Designing a minibinder against pyridoxal kinase

A phenylalanine on one strand of the target, pyridoxal kinase from Strongyloidea, offers its ring to both a loop and a helix of a 65-residue minibinder. All structures and binding effects here come from computation, so none should be taken as a laboratory result.

Target sequence: MTVEEALRKEQNKAVLSIQSHVVHGYAGNKASVFPLQLNGFEVDPINSVQFSNHAGNVEFLTLPKRYKYVKGQRLTNVELTELYDGLKLNAINEYSFILTGYCGNVAFLNKIADIVKDLKTTIRL

Starting binder: MIINIIIFSDNEEEAKKLAKIMIEFYAKNTGDDSDFIIIVYDDEKDEIKAYHVDYKNGKTYVYEL

Folding the sequences together gives this model.
């Protein structure tokens, strides 16, 4: 097995993960990246948001609520496009798996759908 | 708590494996019940299959939708 064949084999386990990130706790990418990498997947995370903690709207739905507040930043559809364009310009937009979470923003979801469609020509397993 | 994660892949068995890995880790580290939706696209057959992955009482269940 050559180095090139070994690298291609690892790219067959390549995962693009478009999910939330939290500083404290486990949600989204923070709960996905680590266990998948331990199991031999190569995960490229795009953080759709960066929040202090999980952002479930739980003031009125209390379980399992531990946090009164959440602060952070949201990735825009323009910023998502820029990240994906960078992957594509360097010809490293090759993934066997695409993960996405629910975000509630239609423009962002539409861009995720565009990315999935573009990647379908490279998903060959 | 219900967490909706969609997995796009043309490899159904590996997609189920990813779902099981993630849902078990999430449940063990948060104490929450969780749901995943898996969408498997077979490019050769131009087919889509969807599965619901559920974690309850220490077990993972997979249902075709």
């Amino acid at each position: 097995m050559t180095v090139e064949e070994a690298l291609r084999k690892e790219q067959n386990k390549a995962v693009l993960s478009i999910q939330s990130h939290v500083v404290h706790g486990y949600a989204g990418n923070k709960a996905s990246v680590f266990p998948l990498q331990l199991n031999g997947f190569e995960v490229d995370p795009i953080n759709s948001v960066q929040f202090s903690n999980h952002a479930g709207n739980v003031e009125f739905l209390t379980l399992p609520k531990r946090y009164k507040y959440v602060k952070g930043q949201r990735l825009t559809n323009v910023e998502l496009t820029e990240l994906y364009d960078g992957l594509k310009l360097n010809a490293i937009n090759e993934y066997s798996f695409i993960l996405t979470g629910y975000c509630g923003n239609v423009a962002f979801l539409n861009k995720i759908a565009d990315i999935v469609k573009d990647l379908k020509t490279t998903i060959r397993l | 708590m219900i967490i909706n994660i969609i997995i796009f892949s043309d490899n159904e068995e590996e997609a189920k494996k990813l779902a099981k890995i993630m849902i078990e880790f999430y449940a063990k580290n948060t104490g929450d019940d969780s749901d995943f939706i898996i969408i498997v696209y077979d490019d050769e057959k131009d087919e889509i299959k969807a599965y619901h992955v559920d974690y309850k009482n220490g077990k993972t269940y997979v249902y075709e939708l």

That phenylalanine is F97. The binder's I6 and F8 form backbone hydrogen bonds with target T100 and I98 on the same strand, while its first helix covers a largely hydrophobic surface including target F34, P35, L36, F41 and L99. Each step changes the binder and is compared with the parent sequence, the best design so far.

Step 1. What do L18->M and N29->L do? Prediction: computed binding goes up, and both are carried forward. On the binder's helix, M18 keeps leucine's contacts with target L36, F41, F97 and L99 and also reaches V15. L29 rests on target Y26, as asparagine did. A longer, flexible chain at 18 and a nonpolar one at 29 plausibly suit these surfaces, though their effects are not separated.

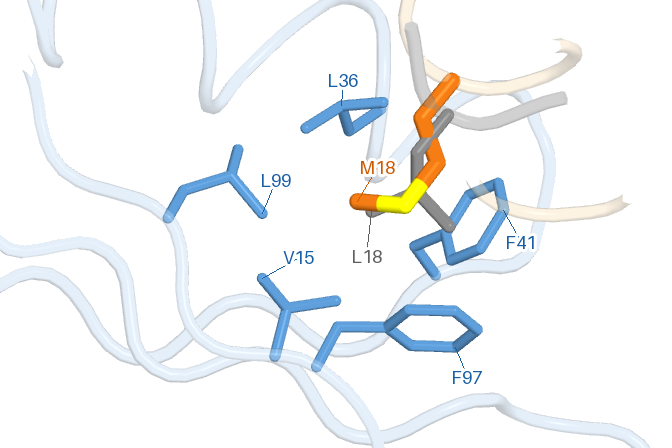
L18->M beside target V15, L36, F41, F97 and L99, with the old side chain gray, the new one orange and target residues blue. Each close-up shows one of several predicted models, with close polar atoms joined by dashes; the text follows the consensus of the predictions, so the two can differ.

Step 2. How do D10->E and T30->I fare? Prediction: the variant ranks lower. The binder's loop gains a salt bridge from E10 to target R124, but helix position 30 loses its contact with target T62. The new charge pair is not enough to carry the variant.

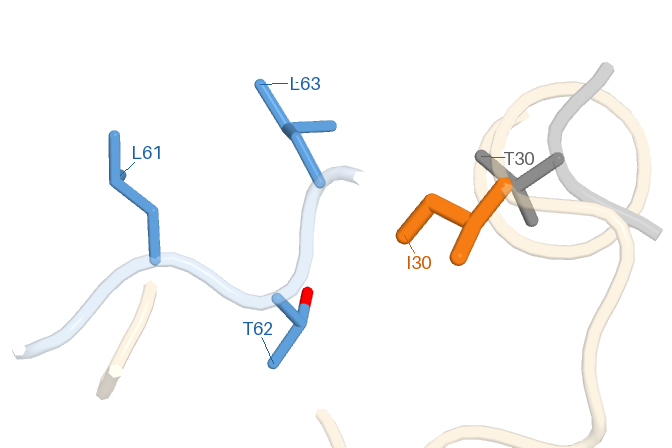
T30->I near target L61, T62 and L63.

Step 3. What follows from N4->S with M18->V? Prediction: computed binding goes down sharply. Binder loop position 4 only grazes target G101 and Y102 either way. V18 loses target V15 and L99, suggesting that valine is too short to fill this hydrophobic space.

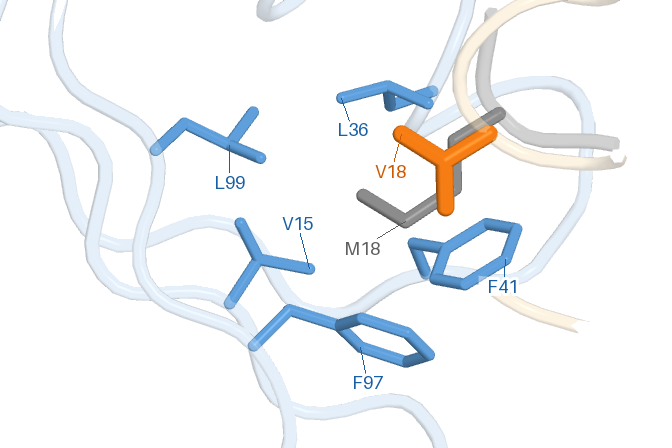
M18->V among target V15, L36, F41, F97 and L99.

Step 4. What about I2->M and I5->F? Prediction: the pair is beneficial and joins the parent sequence. In the binder's opening loop, M2 finds target V58, where isoleucine had no stable partner. On the strand, I5 only brushed target T100, whereas F5 lies against Q19 and L99. Either added contact could contribute.

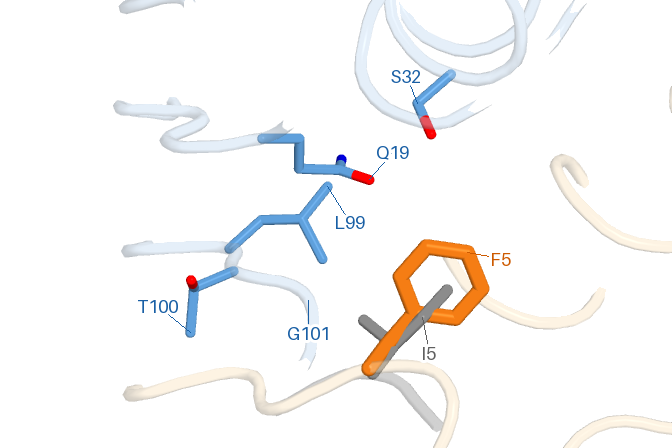
I5->F near target Q19, L99 and T100.

Step 5. Where do F8->L and M18->Y lead? Prediction: the variant ranks far lower, with no reliable bound arrangement. In the parent, binder F8 sits against target I98 and V116, and M18 is surrounded by hydrophobic residues. Leucine may cover too little, or tyrosine may be too bulky and polar.

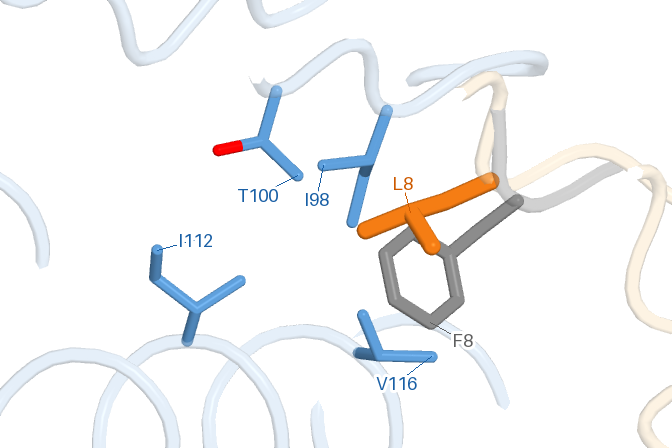
F8->L, overlaid on the parent's pose, with target I98, T100, I112 and V116.

Step 6. Do M2->R and L29->V make a difference? Prediction: the effect is neutral, and the parent stays. R2 gives up target V58 and merely skims N57, E59 and F60, while V29 still meets target Y26. Other contacts appear, including a hydrogen bond from binder N4 to the target's F60 backbone, without a net gain.

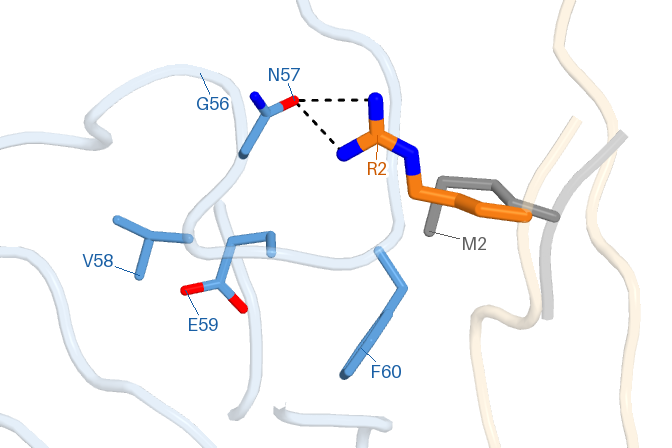
M2->R along target N57, V58, E59 and F60.

Step 7. What happens with F8->A and M18->Y? Prediction: computed binding goes down steeply, and the binder cannot be placed with confidence. Alanine removes the ring that covered target I98 and V116. Tyrosine at 18 is shared with step 5, which makes crowding there a suspect, but both variants also lose F8.

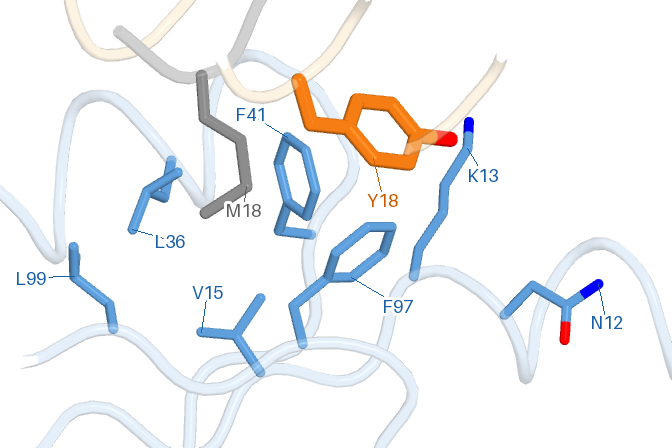
M18->Y amid target V15, L36, F41, F97 and L99.

Step 8. How does the helix respond to F25->M and Y26->F? Prediction: the pair is deleterious. Binder F25 spans target A31, F34 and P35, but methionine retains only P35. At binder position 26, removing the hydroxyl coincides with losing target L61. Both losses may weaken this end of the helix's contact surface.

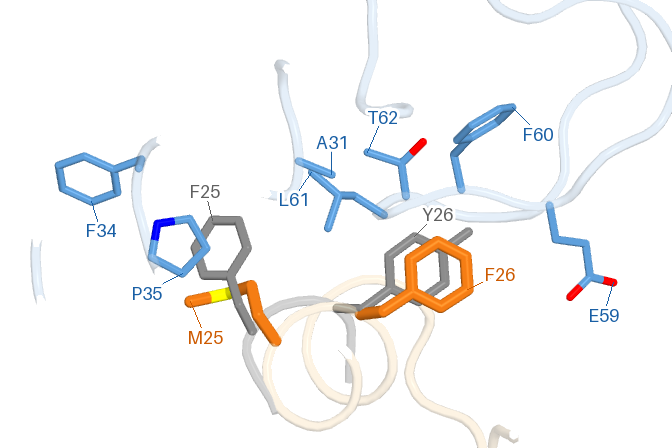
F25->M and Y26->F near target A31, F34, P35 and L61.

Step 9. What comes of I21->R and E44->D? Prediction: the design ranks much lower and has no dependable pose. Binder I21 nestles among target P35, L36, N39 and F41, while E44, on a loop, only brushes target K120. Putting a long, charged arginine into that mostly nonpolar patch is the likelier cause.

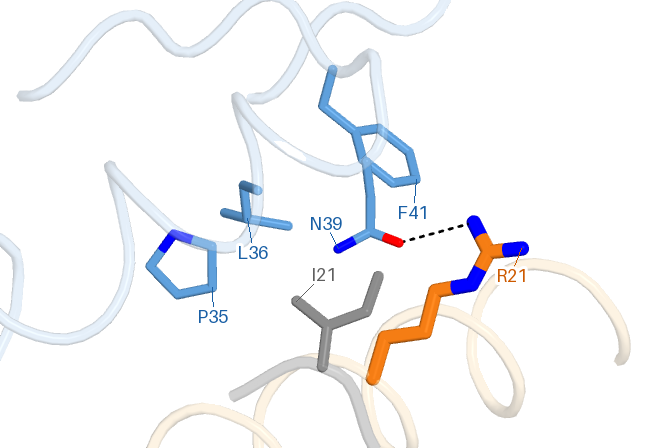
I21->R facing target P35, L36, N39 and F41.

Step 10. And M2->F with F36->Y? Prediction: computed binding holds about level, so neither is kept. F2 loses methionine's contact with target V58, and binder position 36, on the second strand, has no lasting target partner with either ring. Together with step 6, this suggests the V58 contact is dispensable.

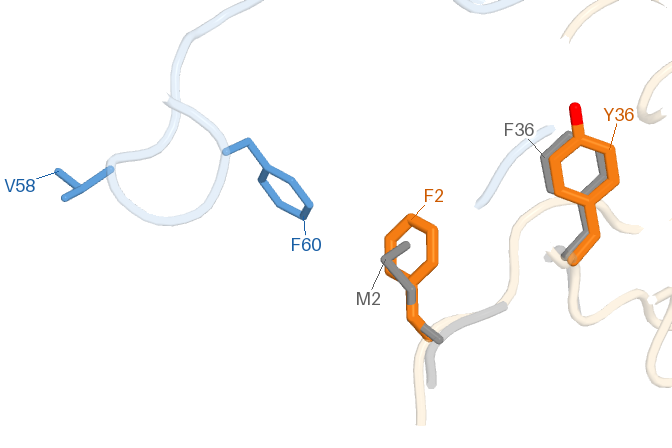
M2->F and F36->Y with target V58 and F60.

Step 11. What is the effect of E14->L and F25->L? Prediction: it is strongly deleterious. On the binder's helix, L14 keeps target F97 and adds K13, but L25 loses target F34. Binder I7, N11 and M18 also lose contacts, with target L99, F97 and L36 respectively, so the fit may be disturbed more widely.

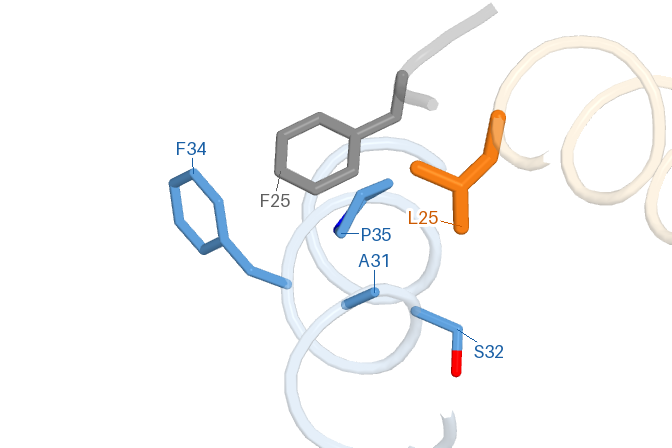
F25->L beside target A31, S32, F34 and P35.

Step 12. How do F5->L and F25->Y compare with the parent? Prediction: they rank about the same and are not adopted. Binder Y25 preserves the contacts with target A31, F34 and P35, consistent with a preference for a ring. L5 trades close contact with target Q19 and L99 for glancing ones, apparently at little cost.

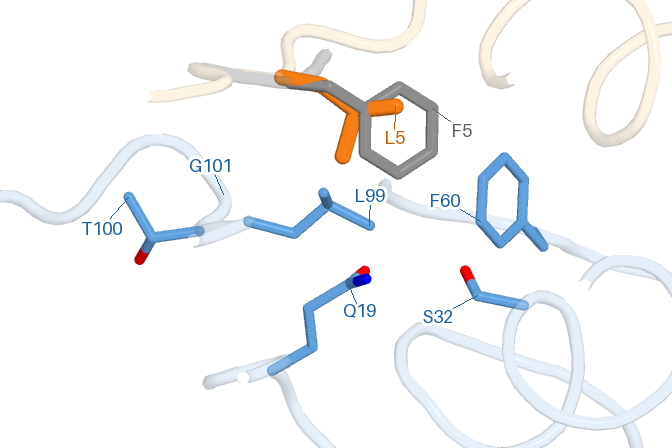
F5->L near target Q19, F60, L99 and T100.

Step 13. What do I6->L and M22->F bring? Prediction: a large drop in computed binding. Binder L6 keeps the backbone hydrogen bond and side-chain contact with target T100. On the helix, F22 retains target S32 but loses L36 and L99, perhaps because a rigid ring cannot follow methionine's path. A salt bridge from binder D43 to target R124 does not compensate.

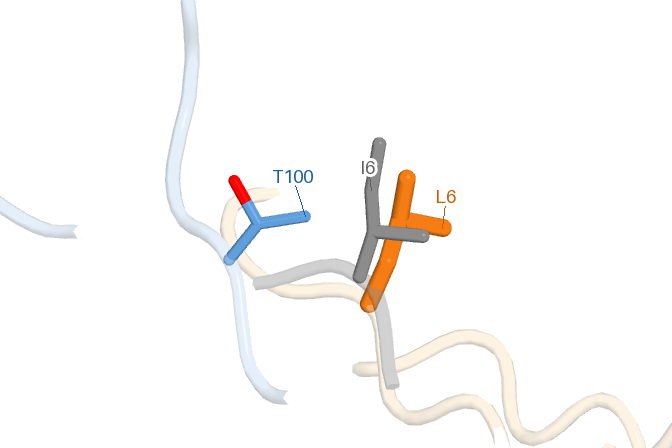
I6->L next to target T100.

Step 14. What results from M1->Q and Y26->H? Prediction: the variant ranks higher and becomes the parent sequence. The binder's first residue has no consistent target contact before or after. Its Y26 rested on target L61, whereas the smaller, more polar H26 only grazes L61 and T62. These contacts do not explain the gain.

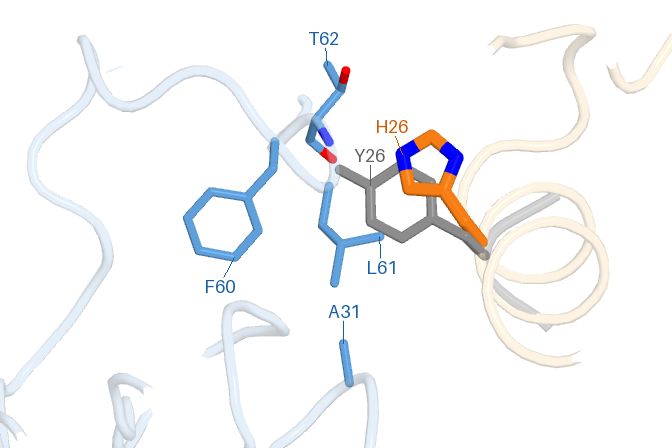
Y26->H near target F60, L61 and T62.

Step 15. Do F5->Y and E44->D shift the ranking? Prediction: they are neutral, leaving the parent in place. Binder F5, now against target F60 and L99, gives way to a tyrosine against Q19 and L99. D44 turns a simple contact with target K120 into a salt bridge. Its tolerance here points further toward arginine as the problem in step 9.

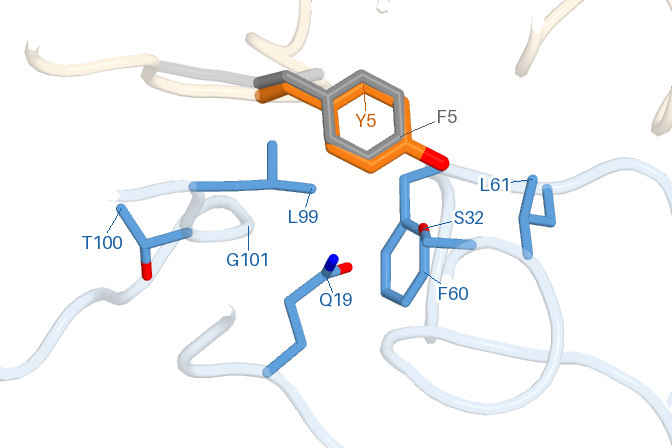
F5->Y among target Q19, F60 and L99.

Step 16. What if H26->Y and L29->N restore two starting residues? Prediction: computed binding goes down. Binder position 26 makes only faint contacts either way, while N29 barely reaches the target's Y26, which leucine rested against. This fits a preference for a nonpolar residue at 29, although position 26 may share the cost.

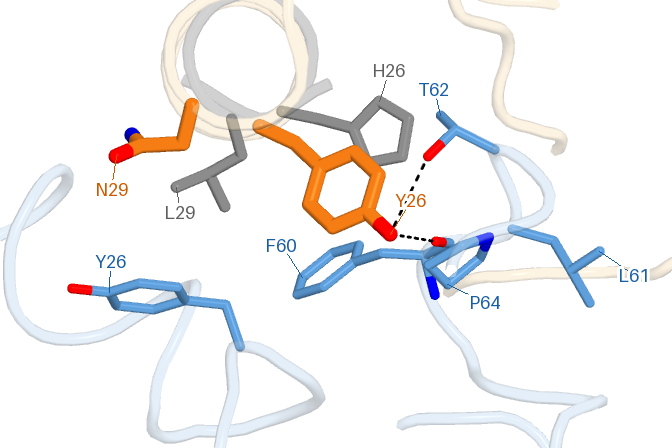
H26->Y and L29->N with target Y26, F60, T62 and P64.

Step 17. How do E14->L and F25->K perform? Prediction: the variant ranks far lower. Binder L14 again touches target K13 and F97, while K25 keeps P35 but loses A31 and F34. A new hydrogen bond from binder H26 to the target's F60 backbone does not rescue it. Lysine seems a poor match for this nonpolar surface, but L14, shared with step 11, may also be costly.

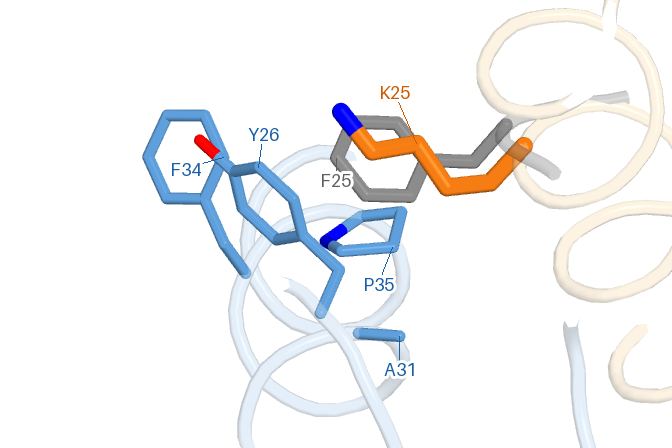
F25->K beside target A31, F34 and P35.

The best design comes from step 14 and carries M1->Q, I2->M, I5->F, L18->M, Y26->H and N29->L. It ranks far higher than the start, with a confidently predicted interface.

Final binder: QMINFIIFSDNEEEAKKMAKIMIEFHAKLTGDDSDFIIIVYDDEKDEIKAYHVDYKNGKTYVYEL

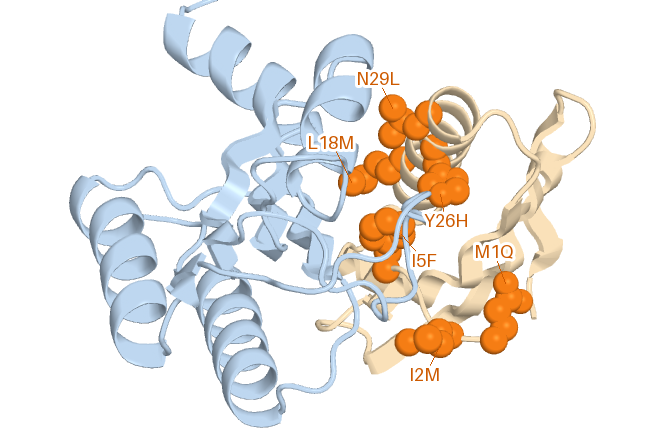
The final complex, with the target pale blue, the binder pale orange and side chains that differ from the start as orange spheres.

What does this target want? The predictions favor a binder strand paired through positions 6 and 8 with target T100 and I98, with F8 covering I98 and V116. Beside it, they favor a hydrophobic helix face: flexible methionines at 18 and 22 reaching target L36 and L99, isoleucine at 21, phenylalanine or tyrosine at 25 against target F34, and leucine or valine at 29 against target Y26. Histidine at 26 accompanies the best ranking for unclear reasons, and positions 2 and 5 tolerate several side chains.

Since changes came in pairs, these individual preferences are inferences. The predictions argue against shrinking F8, placing valine or tyrosine at 18, a charge at 21 or 25, phenylalanine at 22, or leucine at 14, and against losing the ring at 25. No variant that adds a salt bridge ranks higher, so preserving the hydrophobic fit appears to come first.